The target was SUS1, a small helical transcription and mRNA export factor, here from Microbotryum. The site ran across several of its helices, where hydrophobic side chains lay among charged and polar ones.

Target sequence: MSTLPTPSHPTPTEAQQLESALRDRLINSGENDRLLILLKQRLDKTGWQDQVRGIAREQARSDNVKLLSLVDQVEPTAFGLIPAEVTQEMEKLMAEFVKKNVE

Starting binder, an 86-residue minibinder: KKKKKKKKKKKKKKKIKELEEILDKAFLKKAPFDWDEVLAEIAKAGGADSEDFVTIAVIFLELRIFFLFQLRVIRRLLEEKEEERR

A model of the two together, with the target as the first chain:
Amino acid sequence: MSTLPTPSHPTPTEAQQLESALRDRLINSGENDRLLILLKQRLDKTGWQDQVRGIAREQARSDNVKLLSLVDQVEPTAFGLIPAEVTQEMEKLMAEFVKKNVE
Amino acid sequence: KKKKKKKKKKKKKKKIKELEEILDKAFLKKAPFDWDEVLAEIAKAGGADSEDFVTIAVIFLELRIFFLFQLRVIRRLLEEKEEERR
């Protein structure tokens, strides 16, 4: 526990270092795999995958479809289709992991 | 005719599993996280059909959602710590 003074001007360096360290810990601990599987299950339960697949099929009807263009076109709608309950649950579980490893 | 349909389903299942492995490797590689590079590797592995591209797009979007949730959680916690310090 330490009380460090705040810098004279805002710097993103502390945030970037913490992001990298937490991501490394998620990957090394195996929690990344567990949480990803959970996200896939929650999205599947709501029908998100089927909805996104349908949208992607409409965008892929042209014979010129390219993967990067398809992802770019589908992404905004796909993010908007995520149920708030899934977002809240995933962020809660991730926050629990972060608190455990920061303390 | 049944053999032909079963063989096509088995081939598609193998292709999806291979794509997930490539996505896991790219996602687990360290920063910086280059989404253009990840998409290029997926395209190389997926090859060709529009239905394959649809499948790849869904898998990639799941991974991207997961990453963005991580970033939002980290940023939120950093903001809470700064507010508590003040």

Nothing was measured in a lab: the structures were computed, and so was every outcome. Mutations were always on the binder, and each step was compared with the reference, meaning the best design up to then.

## Step 1: F53->L and F67->H

Both sat on helix 3, the binder's main contact helix. F53 lay against target V65, K66 and L67, and F67 against target R23. With these mutations, the complex was predicted to be about as stable as before, so the reference stayed. L53 kept only target L67, and H67 just grazed R23. Apparently neither phenylalanine was essential in this design.

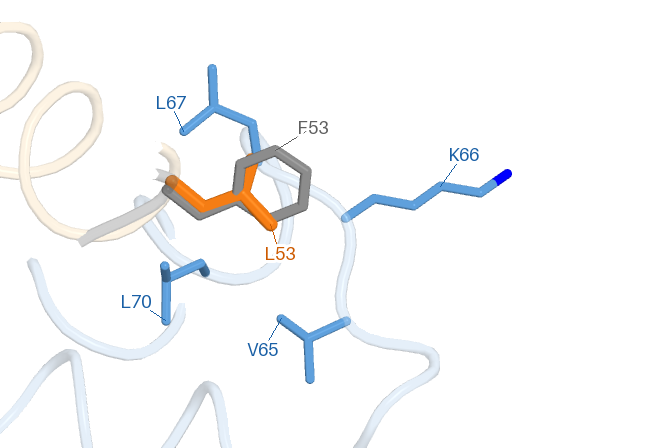
F53->L beside target V65, K66, L67 and L70, with the old side chain gray, the new one orange and the target blue. These views use one predicted model apiece and draw its polar contacts as dashes; the discussion ignores those that don't recur across predictions.

## Step 2: D24->N and F66->N

D24, on helix 1, only brushed target L36, while F66, on helix 3, nestled among target N32, L35, L36, L39 and M94. The predicted effect was to strengthen binding greatly, and this became the reference. N66 hydrogen-bonded to target N32 while still touching L36 and L39, and N24 had no lasting contact. Elsewhere, binder W35 gained target V71 and binder R75 gained target E19. A smaller, polar side chain may have let the helix seat better, though removing the charge at 24 could also have helped.

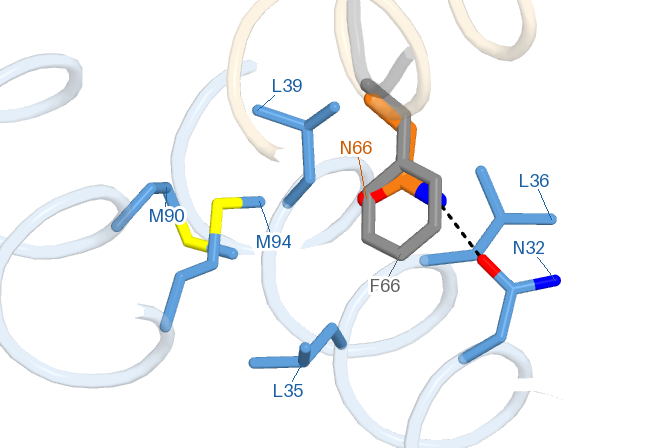
F66->N among target N32, L35, L36, L39, M90 and M94.

## Step 3: E62->D and V73->L

On helix 3, E62 touched target K40 and W48 and hydrogen-bonded to Q49, while V73 met target E91, M94 and A95. Versus the reference, this variant was modelled to bind far more weakly. D62 held only K40, and L73 lost A95. Aspartate was probably too short to reach Q49, although the larger leucine may have shared the blame.

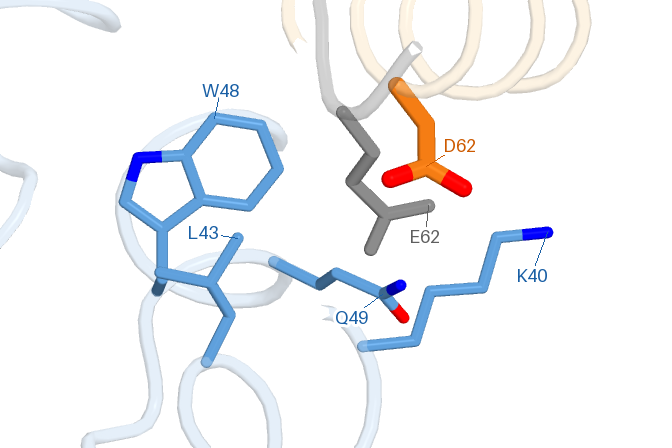
E62->D near target K40, L43, W48 and Q49.

## Step 4: W35->Y and F69->Y

W35, on helix 2, covered target L67, L68 and V71. F69, on helix 3, rested on target I82, T87 and M94. The prediction was impaired binding. Y35 kept only L68, and Y69 hydrogen-bonded to T87 but left I82. The new bond seemingly could not repay the lost hydrophobic cover.

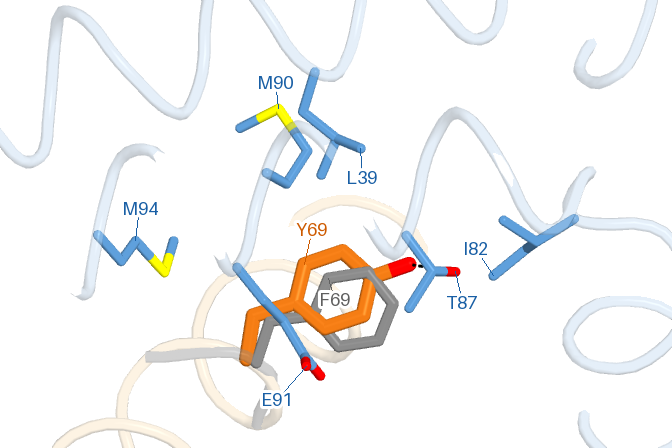
F69->Y with target L39, I82, T87, M90, E91 and M94.

## Step 5: N66->F and F69->R

N66 had been hydrogen-bonding to target N32, and F69 filling the patch at target I82, T87 and M94. These mutations made for a much worse predicted binder. F66 regained broad hydrophobic contact without that bond, and R69 abandoned I82 and M94, touching T87 and E91. A charge likely suited this greasy patch poorly, but the reversal at 66 could have cost as well.

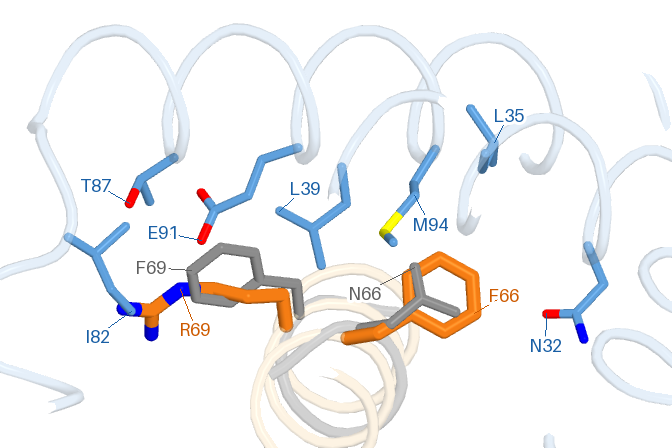
N66->F and F69->R amid target N32, L35, L39, I82, T87, E91 and M94.

## Step 6: E20->P and E62->D

E20, on helix 1, formed a salt bridge with target K40, which E62 also touched, along with W48 and Q49. With both replaced, the computed complex was far less stable. P20 lost the bridge, and D62 hardly reached its neighbours. This second loss with aspartate hinted that length mattered at 62, though proline may also have disturbed helix 1.

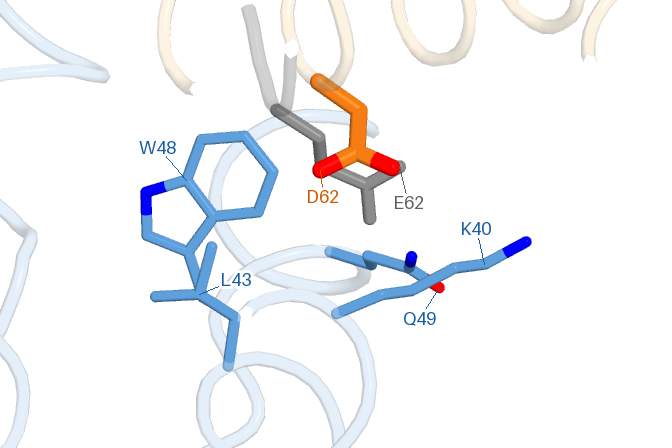
E62->D beside target K40, L43, W48 and Q49.

## Step 7: F60->K and L61->K

In the middle of helix 3, F60 leaned on target V71 and L61 on target E75. What the lysines did to predicted binding was weaken it severely. The variant could not be placed on the target with confidence, so its contacts were unknown. Plausibly, adjacent charges were too costly against a largely nonpolar surface.

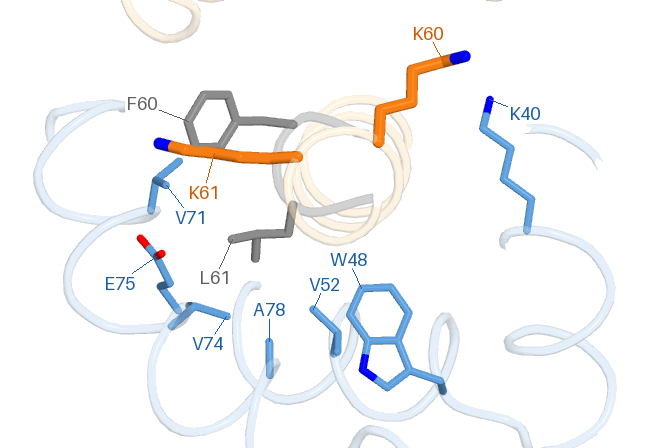
F60->K and L61->K, laid onto the earlier design's pose, with target K40, W48, V52, V71, V74, E75 and A78.

## Step 8: K30->L and L61->N

K30, in a binder loop, was salt-bridged to target D24, and L61 lay against target E75. Compared with the reference, the variant was expected to bind far more weakly. L30 found no stable partner, N61 shifted to target A78, and binder F69 lost target M94. Either the missing bridge or a polar group in nonpolar surroundings could have been responsible.

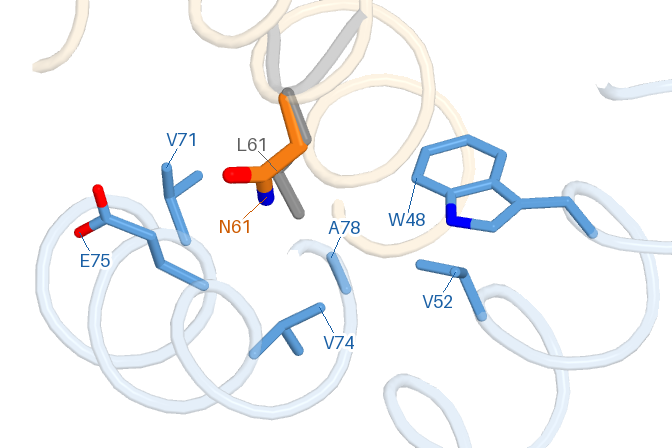
L61->N among target W48, V52, V71, V74, E75 and A78.

## Step 9: F67->L and L77->K

F67 rested on target R23, and L77, further along helix 3, on target A95, V98 and K99. Modelling indicated poorer binding. L67 on the binder lost R23, K77 touched target V98 and V102, and the bridge from binder K30 to target D24 disappeared. A flat ring, even histidine's, may have suited the arginine better than leucine did, but the mutations were not separated.

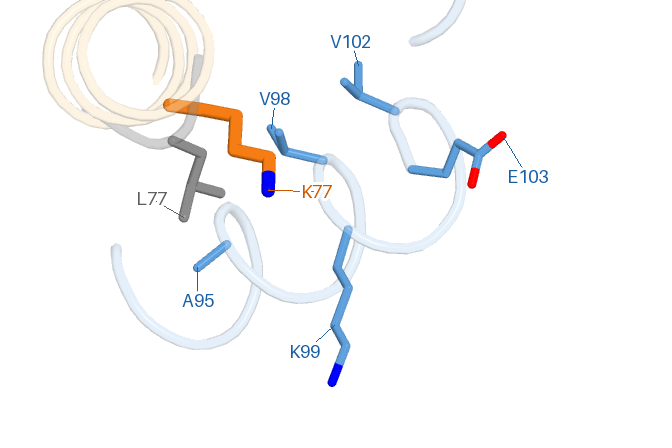
L77->K near target A95, V98, K99, V102 and E103.

## Step 10: E62->P and R72->P

E62 hydrogen-bonded to target Q49, and R72, also on helix 3, formed a salt bridge with target E91. The pair made for a worse binder in the prediction. P62 still touched target K40 and W48, but both polar links were gone. Prolines also interrupt backbone hydrogen bonding, so the helix itself may have suffered.

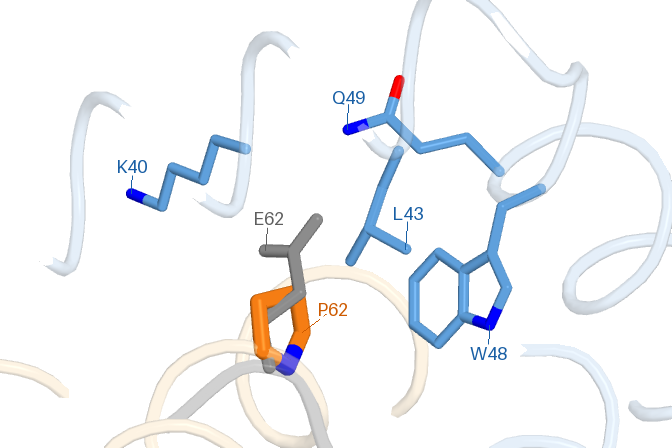
E62->P with target K40, L43, W48 and Q49.

## Step 11: L61->I and Q70->T

L61 contacted target E75. Q70, on helix 3, hydrogen-bonded to target R23 and N32 and touched L26 and M94. Given these mutations, the complex was predicted to be much less stable. I61 actually touched more, adding target W48, V74 and A78, while T70 kept the packing but lost the hydrogen bonds. Threonine's short reach was a likely cause, though both new residues were also β-branched, which helices tolerate less well.

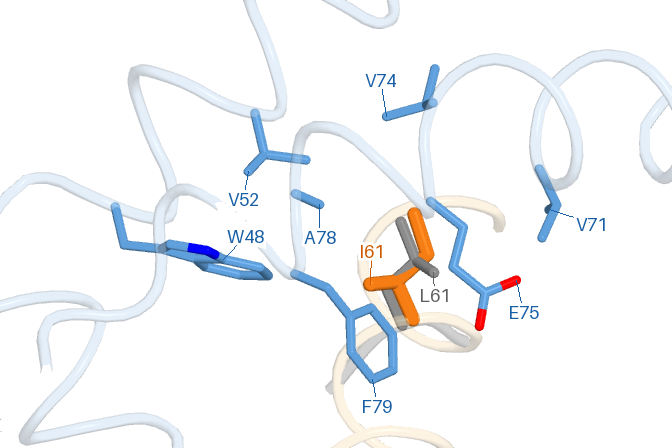
L61->I amid target W48, V52, V71, V74, E75, A78 and F79.

## Step 12: A48->M and L68->G

A48, in a loop, had no regular target contact, and L68, on helix 3, sat against target F79. The computed effect was to weaken binding. Neither new residue engaged the target, and binder W35 lost target L67 and L68. Glycine probably hurt by uncovering F79 and loosening the helix.

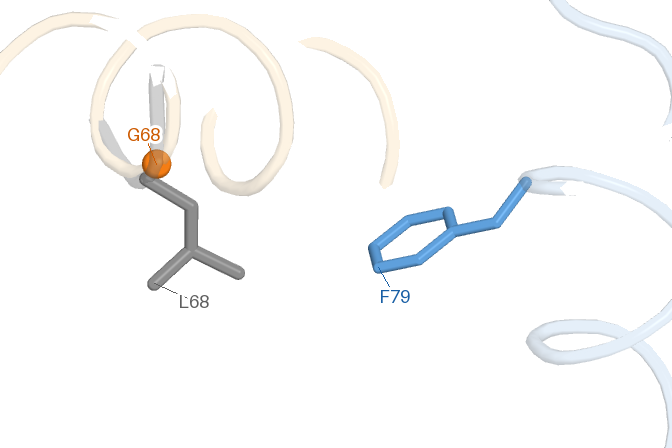
L68->G opposite target F79.

## Step 13: N24->F and L63->Y

N24 had no persistent partner, while L63, on helix 3, touched target L36. Set against the reference, the variant was predicted to bind much more weakly. F24 reached target D33 and Y63 kept L36, but binder W35 lost target L68 and V71, and binder N66 lost target L39. The added bulk may have nudged the binder out of place.

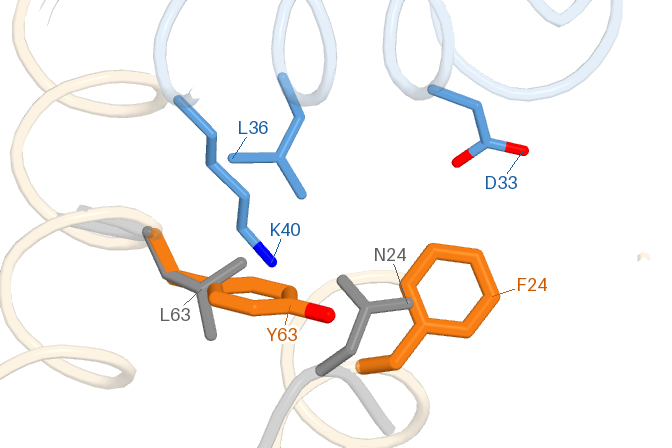
N24->F and L63->Y near target D33, L36 and K40.

## Step 14: F60->Y and L68->N

F60 lay on target V71, and L68 on target F79. The modelled result was impaired binding. Both new residues kept those partners, although binder R64 lost its packing against target E75. The contacts explained little; perhaps polar groups were simply poor matches for these nonpolar spots.

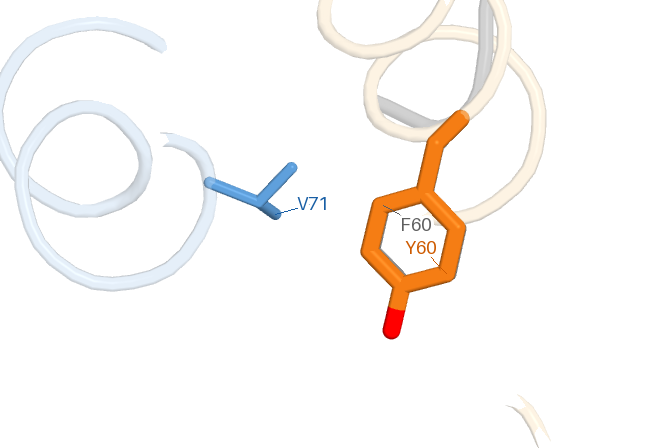
F60->Y beside target V71.

## Step 15: A57->F and F67->W

A57, on helix 3, only skimmed target L70 and V71, and F67 rested on target R23. Together the mutations made for a far worse predicted binder. F57 pressed against target A56, L67, L70, V71 and V74, and W67 stayed on R23, while binder I56 lost target L67 and binder K30 lost its bridge. A large ring may have acted as a wedge where alanine had fitted, though tryptophan could have contributed.

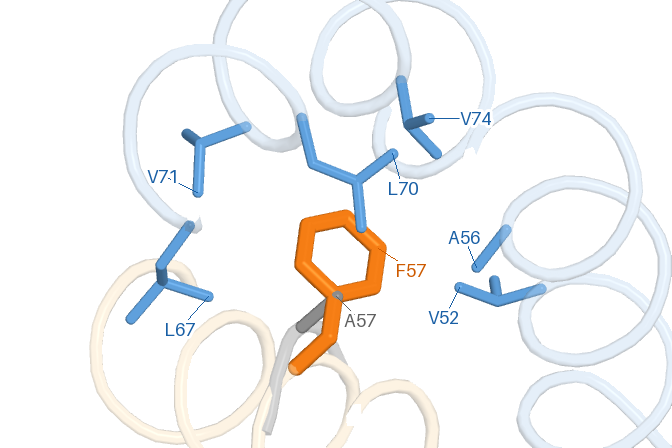
A57->F among target V52, A56, L67, L70, V71 and V74.

## Step 16: S50->K and L71->Q

S50, at the start of helix 3, had no settled contact, and L71, further along, touched target E19. With these mutations, the complex was expected to be more stable, and the variant became the reference. K50 hydrogen-bonded to the backbone of target A60, R61 and S62 and formed a salt bridge with D63, while Q71 only grazed E19. Lysine probably capped the end of a target helix, where exposed carbonyls welcome positive charge, although its share was not isolated.

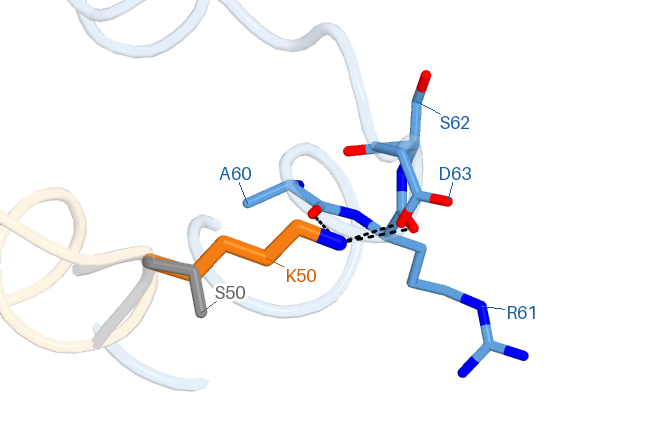
S50->K with target A60, R61, S62 and D63.

## Step 17: L77->K and R85->N

L77 lay against target A95, V98 and K99, and R85, at the tip of helix 3, just brushed target E14. Predicted binding was left essentially as it was, and the reference stayed. K77 kept only V98, and N85 had no lasting contact. This end seemed forgiving, which pointed tentatively to F67->L as the trouble in step 9.

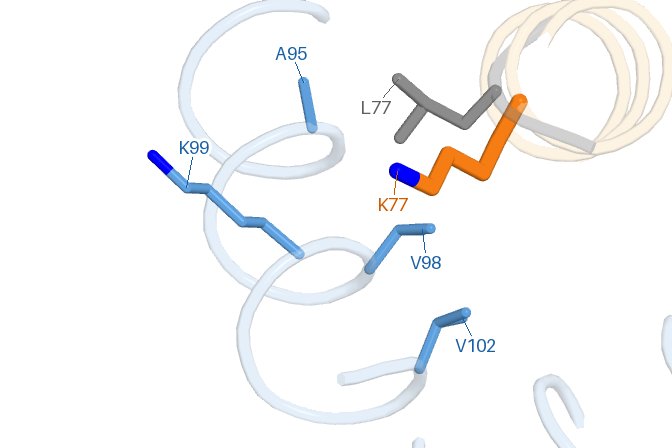
L77->K beside target A95, V98, K99 and V102.

## What the predictions favor

The best design came from step 16. It carried D24->N, F66->N, S50->K and L71->Q, and was predicted to bind far better than the start, with a confidently modelled interface.

Final sequence: KKKKKKKKKKKKKKKIKELEEILNKAFLKKAPFDWDEVLAEIAKAGGADKEDFVTIAVIFLELRINFLFQQRVIRRLLEEKEEERR

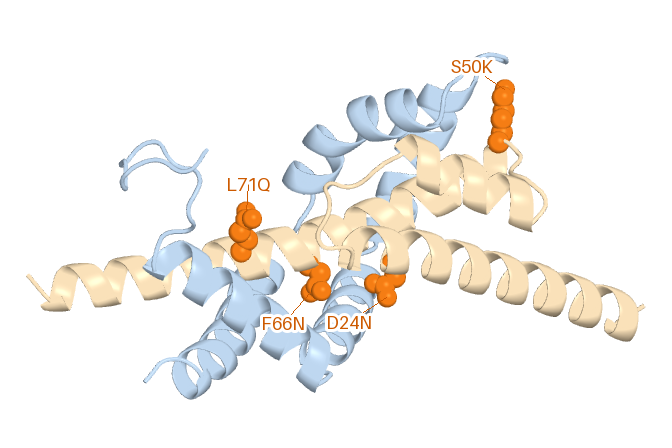
The whole final complex, with the target pale blue, the binder pale orange and side chains that differ from the start as orange spheres.

Because mutations came in pairs, these preferences were inferences. The predictions favored a long helix with hydrophobic side chains at binder 60, 61, 68 and 69, facing target V71, W48, F79 and the I82/M94 patch respectively. Binder W35 added cover over target L67, L68 and V71. A small residue seemed best at binder 57, and a ring at binder 67 beside target R23.

Polar groups were favored where they could reach a partner: binder N66 and Q70 to target N32, binder E62 to target Q49, and binder K50 to the target backbone at 60 to 62 and to D63. Salt bridges from binder E20, K30 and R72 to target K40, D24 and E91 rounded out the interface, while binder 53, 77 and 85 appeared tolerant of the substitutions tried.

The predictions argued against shortening 62 or 70, putting charged or polar groups on the hydrophobic face, introducing proline or glycine into the contact helices, and adding bulk at 24, 57 or 63. Touching more of the target did not by itself mean better predicted binding.